# Substitutions in a minibinder against a bacterial HicB-like antitoxin

Target, a bacterial HicB-like antitoxin domain-containing protein: MRYKISLQPSDEGVAASVLGLPGCHSQGANEEEAMANIQDAIREYLAVQNELWSERDVREVEVEA

Starting minibinder, 84 residues: KAMMDIQKKAVNLRHTTRSIQKAVAEGRAKLFLGIAKESVEFTAELLEILSGVDEPDKAKKERVRQELEKLKSQFEELVKKIEE

The two are predicted to dock like this:
Amino acid sequence: MRYKISLQPSDEGVAASVLGLPGCHSQGANEEEAMANIQDAIREYLAVQNELWSERDVREVEVEA
Amino acid sequence: KAMMDIQKKAVNLRHTTRSIQKAVAEGRAKLFLGIAKESVEFTAELLEILSGVDEPDKAKKERVRQELEKLKSQFEELVKKIEE
């Protein structure tokens, strides 16, 4: 799955935000670190989502544009 | 429903709290002042939404409420530290 990440560089480092996941932010000393840390945030989000879904009847469909 | 959506957003806020705490410890605090302030407001909004949720599992609702209150306090403390 692909996520859009907003990177905000500054004198102190880089902030990362996931577009479409409200409240999901991370950071690093540089872009590479910030991207690695935001990926960890997304993995944590997905792990919890899957855990919550495991209590339900979940099906998948593929939709093409 | 609304409860599951709130729980997922709380996970995001929990990660964000840790990230800001690390940034403060590593000397990157000012980068996050805006995000920390927005997170106080976002957490407060989630608490308002939760108060209107008719959740049958009252213990679950109270547990989520307590987590959100803790997160809000942590963001408020972070804002104070960054502004010092």
């Amino acid at each position: 799955m692909r996520y859009k990440i907003s990177l905000q560089p500054s004198d102190e480092g880089v902030a990362a935000s996931v577009l479409g996941l409200p409240g999901c932010h991370s950071q690093g000393a540089n872009e590479e670190e910030a991207m690695a840390n935001i990926q960890d945030a997304i993995r944590e989000y997905l792990a919890v989502q899957n855990e919550l879904w495991s209590e339900r009847d979940v099906r998948e469909v593929e939709v093409e544009a | 429903k609304a409860m599951m959506d709130i729980q997922k957003k709380a996970v995001n806020l929990r990660h964000t709290t840790r990230s800001i705490q690390k940034a403060v410890a590593e000397g990157r605090a000012k980068l996050f002042l805006g995000i920390a302030k927005e997170s106080v407001e976002f957490t407060a909004e989630l608490l308002e939404i939760l108060s209107g949720v008719d959740e049958p599992d009252k213990a679950k609702k109270e547990r989520v409420r307590q987590e959100l209150e803790k997160l809000k306090s942590q963001f408020e403390e972070l804002v104070k530290k960054i502004e010092e």

The site combined a helical face of the target (Glu33 to Trp53), a loop running into a strand (Pro22 to Gln27), and the turn around Glu12. The binder's first helix lay along the first two, while its connecting loop and the start of its second helix met the turn. All effects on binding described here, like the structures, were predicted by computation and not measured.

## L13R

Binder Leu13, in the first helix, only grazed target Gly23. With arginine there, the variant ranked lower than the start. It could not be placed reliably, perhaps because a long, charged side chain fitted poorly beside the target's loop.

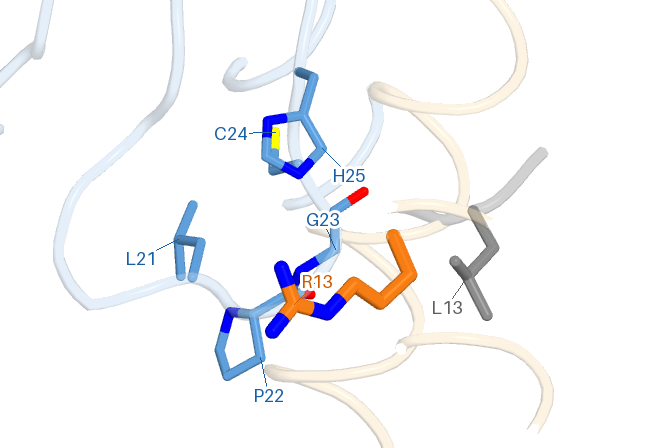
L13R overlaid on the earlier pose, with the old side chain gray, the new one orange and target Leu21 to His25 blue. Here and below, any dashes link polar atoms that lie close in one sampled model; the text goes by what most predictions agree on, which may be fewer bonds.

## K8L

Lys8, in the binder's first helix, rested against target Tyr45 and Gln49. Leucine was expected to help, and it entered the working design. It kept both contacts and added target Val48 and Leu52, suggesting that this largely hydrophobic patch preferred a nonpolar partner.

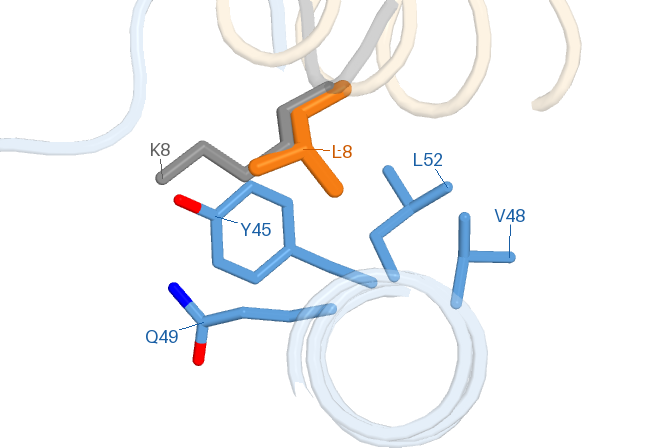
K8L beside target Tyr45, Val48, Gln49 and Leu52.

## K1S

The binder's N-terminal Lys1 made only glancing contact with target Arg56. Serine was superior by the score and was kept. It hydrogen-bonded to that arginine, and removing a positive side chain may also have eased repulsion.

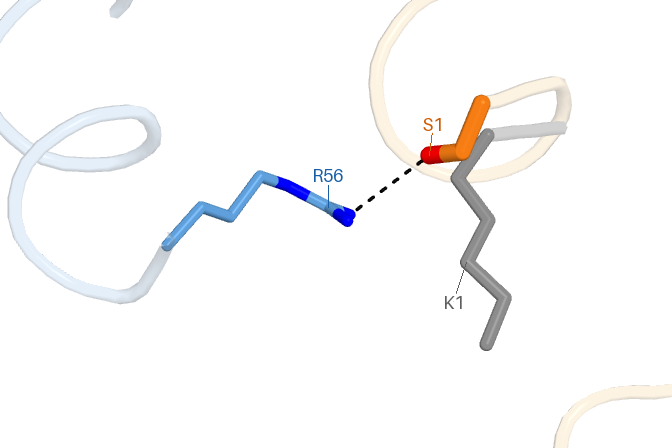
K1S beside target Arg56.

## R28I

Arg28, in the binder's connecting loop, lay against target Glu12, Gly28 and Ala29 and hydrogen-bonded to Gln27. Isoleucine ranked far lower than the working design. No dependable binding arrangement emerged, plausibly because isoleucine lacks arginine's reach and polar tip.

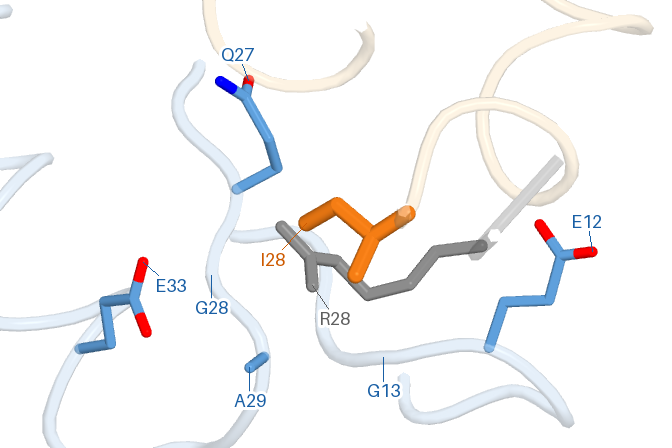
R28I near target Glu12, Gln27, Ala29 and Glu33.

## L31F

Leu31, early in the binder's second helix, touched target Val14 and Ala15, and its backbone hydrogen-bonded to Glu12. Phenylalanine left the ranking about unchanged, so leucine stayed. The ring met target Gln8, Ser10 and Ala15, but the backbone bond and some neighboring contacts disappeared, so gains and losses may have canceled.

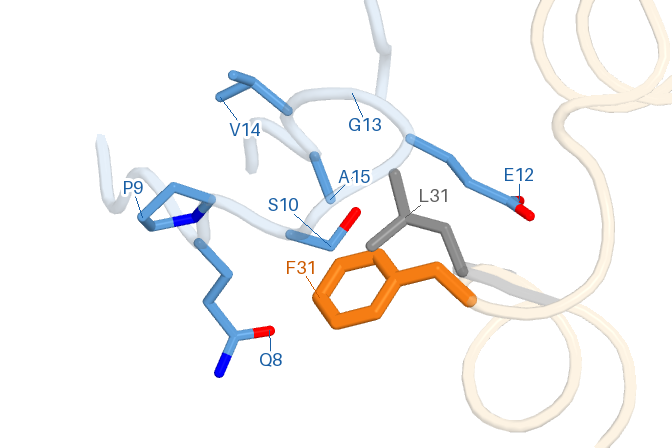
L31F with target Gln8, Ser10, Glu12, Val14 and Ala15.

## H15E

Midway along the binder's first helix, His15 hydrogen-bonded to target Ser26 and Glu44 and touched Ala41. Glutamate was expected to hurt badly. The complex could no longer be modeled with confidence, probably because a negative charge now faced target Glu44.

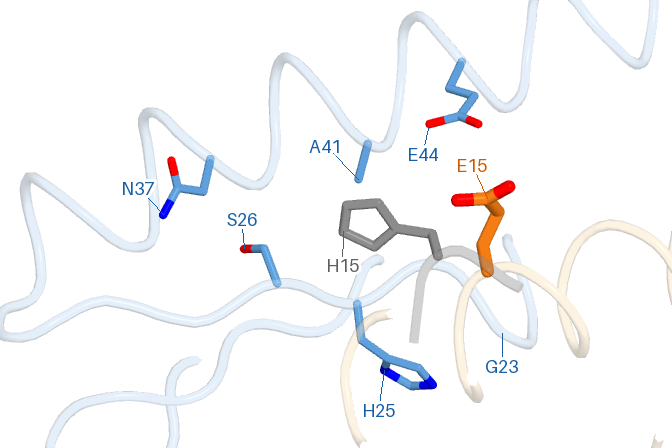
H15E near target Ser26, Ala41 and Glu44.

## T16S

Binder Thr16 hydrogen-bonded to the backbone of target Gly23 and His25 and also leaned on His25. Serine was inferior by the score. Both bonds survived, but the packing against that histidine was lost, as was contact between binder Phe32 and target Ser26. Threonine's methyl group apparently contributed to the fit.

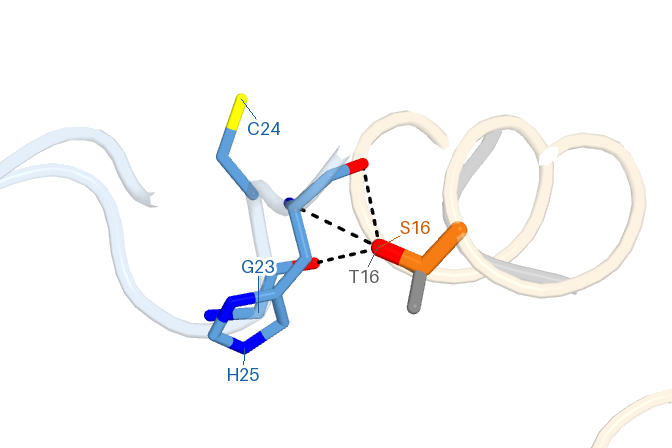
T16S beside target Gly23, Cys24 and His25.

## T16H

Histidine next replaced the same threonine, which sat against the target backbone at Gly23 and His25. This variant ranked far lower. Its position on the target was uncertain, and the ring was probably too large for so close an approach.

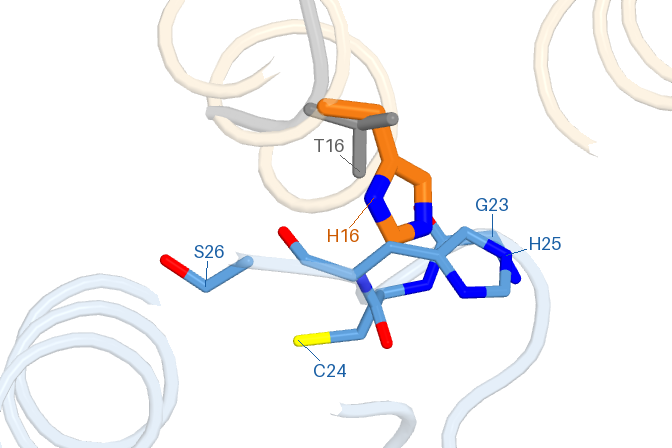
T16H overlaid on the earlier pose, with target Gly23 to Ser26.

## V11H

Val11, in the binder's first helix, sat against target Glu44 and Val48. By the score, histidine was greatly inferior. It touched the same residues, but binder His15 traded its hydrogen bond to target Ser26 for one to the backbone of target His25. The added bulk may have displaced this neighbor one helical turn away.

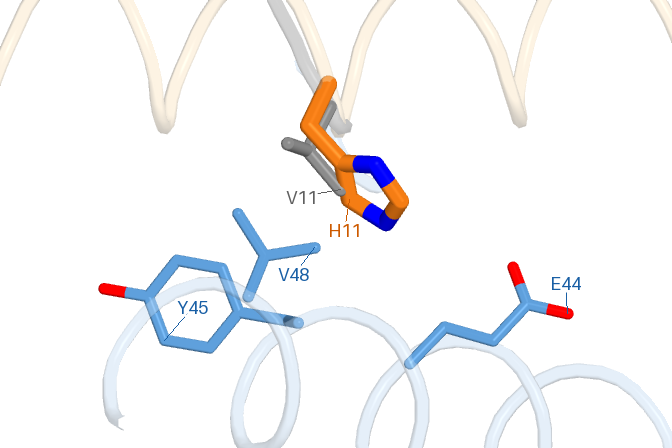
V11H against target Glu44, Tyr45 and Val48.

## R28N

Asparagine took the place of binder Arg28, which contacted target Glu12, Gln27, Gly28 and Ala29. The substitution was expected to hurt considerably. Asparagine reached only Glu12 of those four, bonding to its backbone, and binder Ser19 and Lys30 lost hydrogen bonds. Polarity without length seemed insufficient.

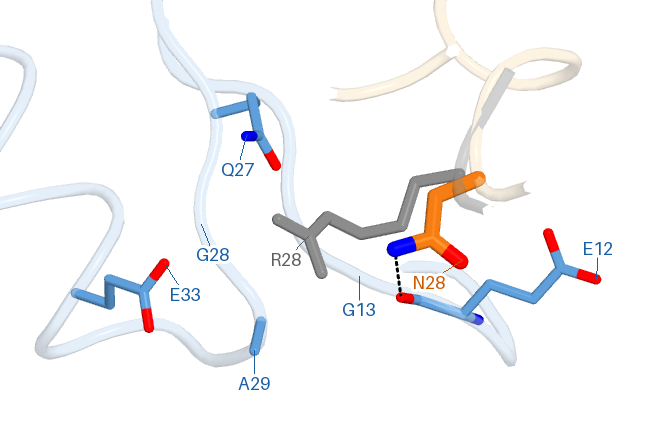
R28N near target Glu12, Gln27 and Ala29.

## A23H

Ala23, late in the binder's first helix, touched target Gln27. Histidine here ranked much lower. It kept that contact, and binder Arg14 gained a salt bridge to target Glu44, but the hydrogen bonds from binder Ser19 to target Ser26 and from binder Arg28 to target Gln27 broke. Crowding was a likely cause.

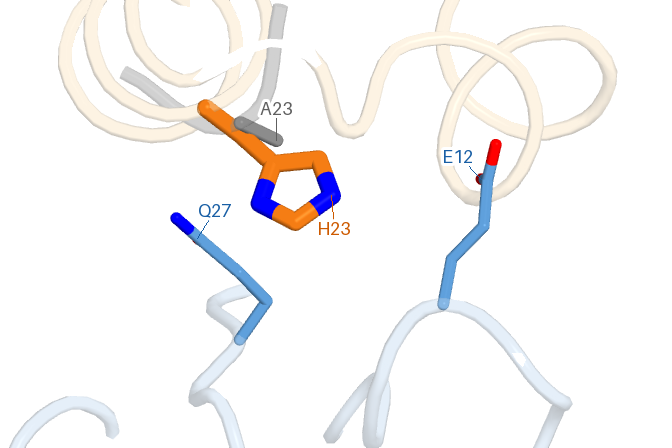
A23H with target Glu12 and Gln27.

## F32L

Phe32, in the binder's second helix, covered target Ala15, Ser26 and Gln27. Leucine ranked higher and joined the working design. It retained the Ala15 and Gln27 contacts, while binder Ser19 settled against target Ser26 but lost its bond to the Gln27 backbone. Binder Arg28 formed a salt bridge with target Glu33. The smaller side chain may have let its neighbors fit better.

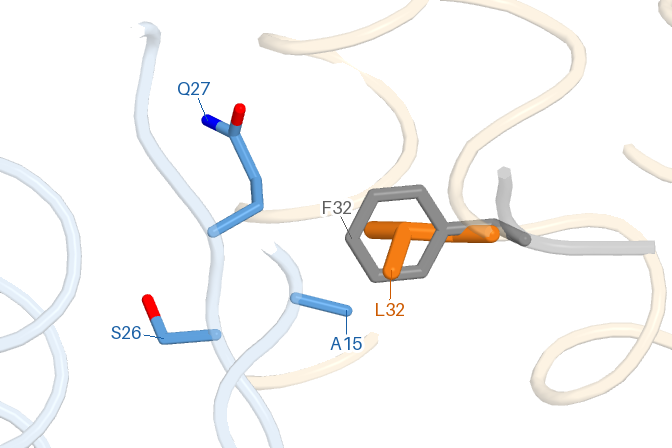
F32L beside target Ala15, Ser26 and Gln27.

## F42Y

Further along that helix, binder Phe42 lay over target Pro22 and Gly23. Tyrosine scored about level and was not adopted. Its ring made the same contacts, although binder Lys9 and Asn12 lost some packing against that loop. The hydroxyl appeared to add nothing useful.

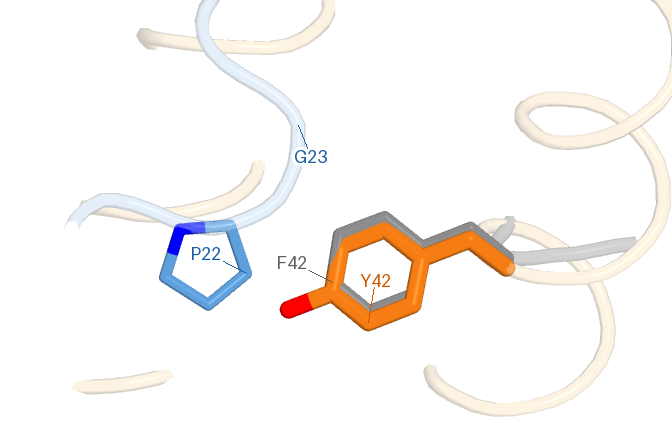
F42Y beside target Pro22 and Gly23.

## R28V

Binder Arg28 now paired with target Glu33, besides contacting Glu12, Gln27 and Ala29. Valine was far inferior by the score. As with isoleucine, no trustworthy placement was found, consistent with a need for a long, polar side chain.

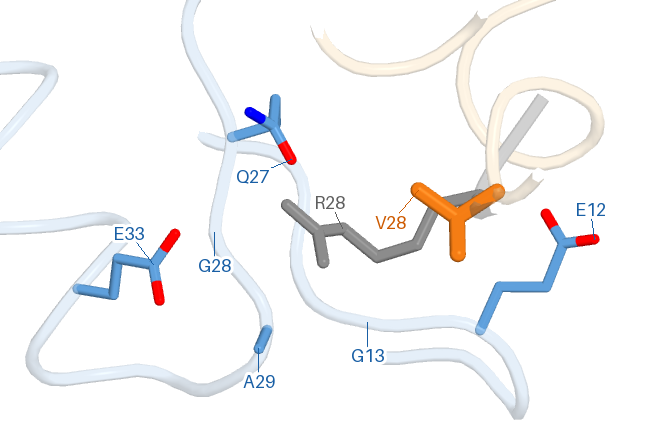
R28V overlaid on the earlier pose, with target Glu12, Gln27, Ala29 and Glu33.

## L31F alongside Leu32

Binder Leu31, now next to Leu32, touched target Gly13, Val14 and Ala15 and still bonded to Glu12 through its backbone. In this setting phenylalanine was expected to help, and it was carried forward. It preserved those interactions and added packing against target Ser10, Glu12 and Gln27. Binder Ser19 gained hydrogen bonds to target Gln27, and binder Lys22 replaced Arg28 as the partner of target Glu33. Only F32L distinguished this variant from the earlier L31F, so the smaller neighbor probably made room for the ring.

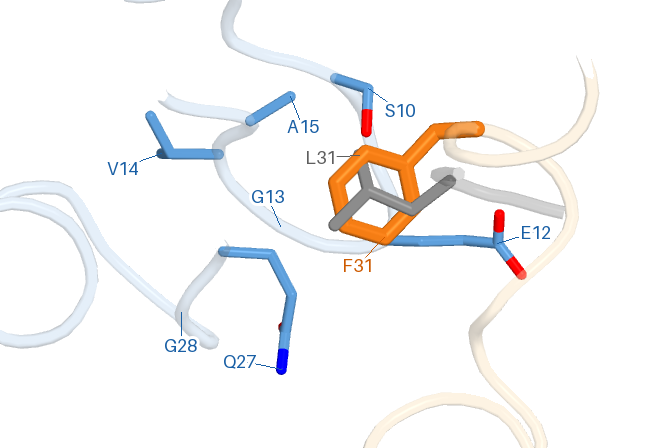
L31F with target Ser10, Glu12 to Ala15, and Gln27.

## V11A

Binder Val11, lying against target Glu44 and Val48, was shortened to alanine. The ranking hardly moved, and valine remained. Alanine kept only the Val48 contact, while binder His15 picked up target Asp40. The position seemed to tolerate shrinking much better than enlargement.

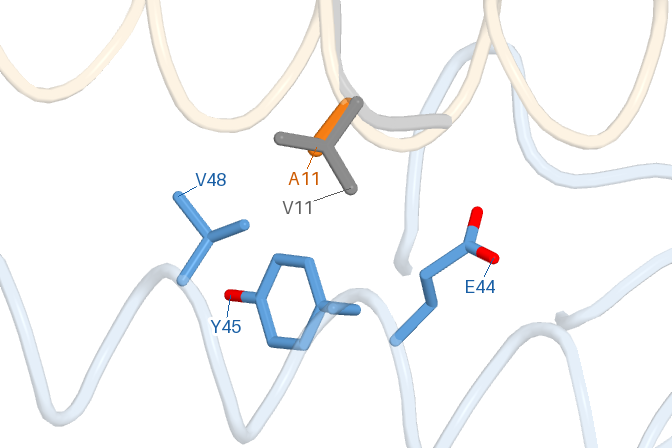
V11A near target Glu44, Tyr45 and Val48.

## I6L

Ile6, in the binder's first helix, had no consistent contact with the target. Leucine was expected to make little difference and was not kept. It also stayed off the interface, which probably explained the result.

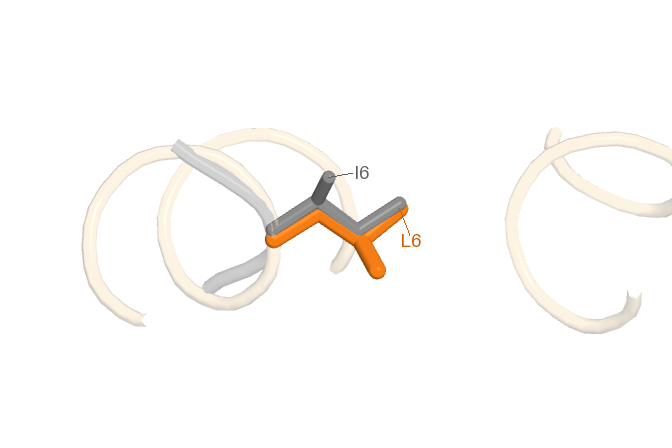
I6L, with no target residue near enough to draw.

## S19N

Binder Ser19 touched target Ser26 and hydrogen-bonded to both Ser26 and Gln27. Asparagine was roughly equal by the score, so serine stayed. The new residue bonded to target Ser26, Gln27 and Asn37, and binder His15 gained a bond to the Asn37 backbone. The contacts did not explain why these additions brought no advantage.

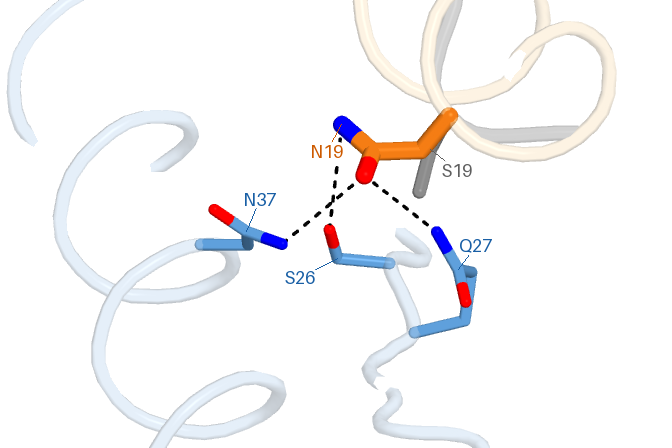
S19N beside target Ser26, Gln27 and Asn37.

## The final design and what the target favors

The best design carried K1S, K8L, L31F and F32L. It ranked far higher than the start, and its interface was predicted with confidence.

Final sequence: SAMMDIQLKAVNLRHTTRSIQKAVAEGRAKFLLGIAKESVEFTAELLEILSGVDEPDKAKKERVRQELEKLKSQFEELVKKIEE

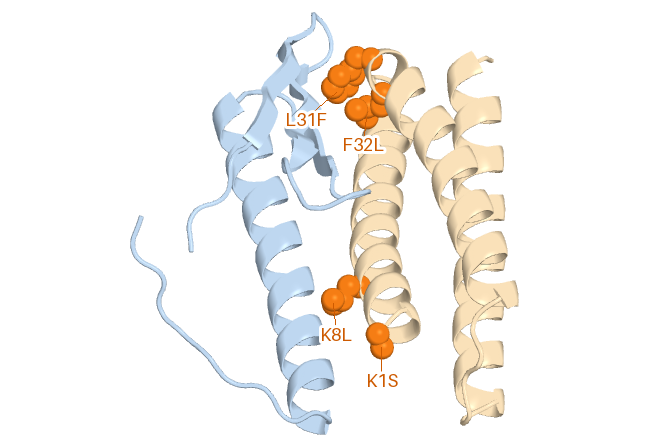
The final complex, with the target pale blue, the binder pale orange and the substituted side chains as orange spheres.

Against the target's helix, the predictions favored nonpolar packing, with leucine at binder position 8 covering target Tyr45, Val48 and Leu52, and a small residue, valine or alanine, at position 11. They also preferred serine to lysine at position 1, although its bond to target Arg56 was absent from the final model.

At the center, they favored closely fitted polar groups: binder His15 bonding to target Ser26, binder Thr16 bonding to the target backbone, and serine or asparagine at position 19. Near the target's Glu12 turn, they favored the reach of binder Arg28 and an aromatic ring at position 31, provided position 32 held the smaller leucine. Phenylalanine and tyrosine served about equally at position 42.

In the binder, the predictions argued against a negative charge at position 15, histidine's bulk at 11, 16 or 23, arginine at 13, removing the methyl group of Thr16, and every shorter replacement tried for Arg28.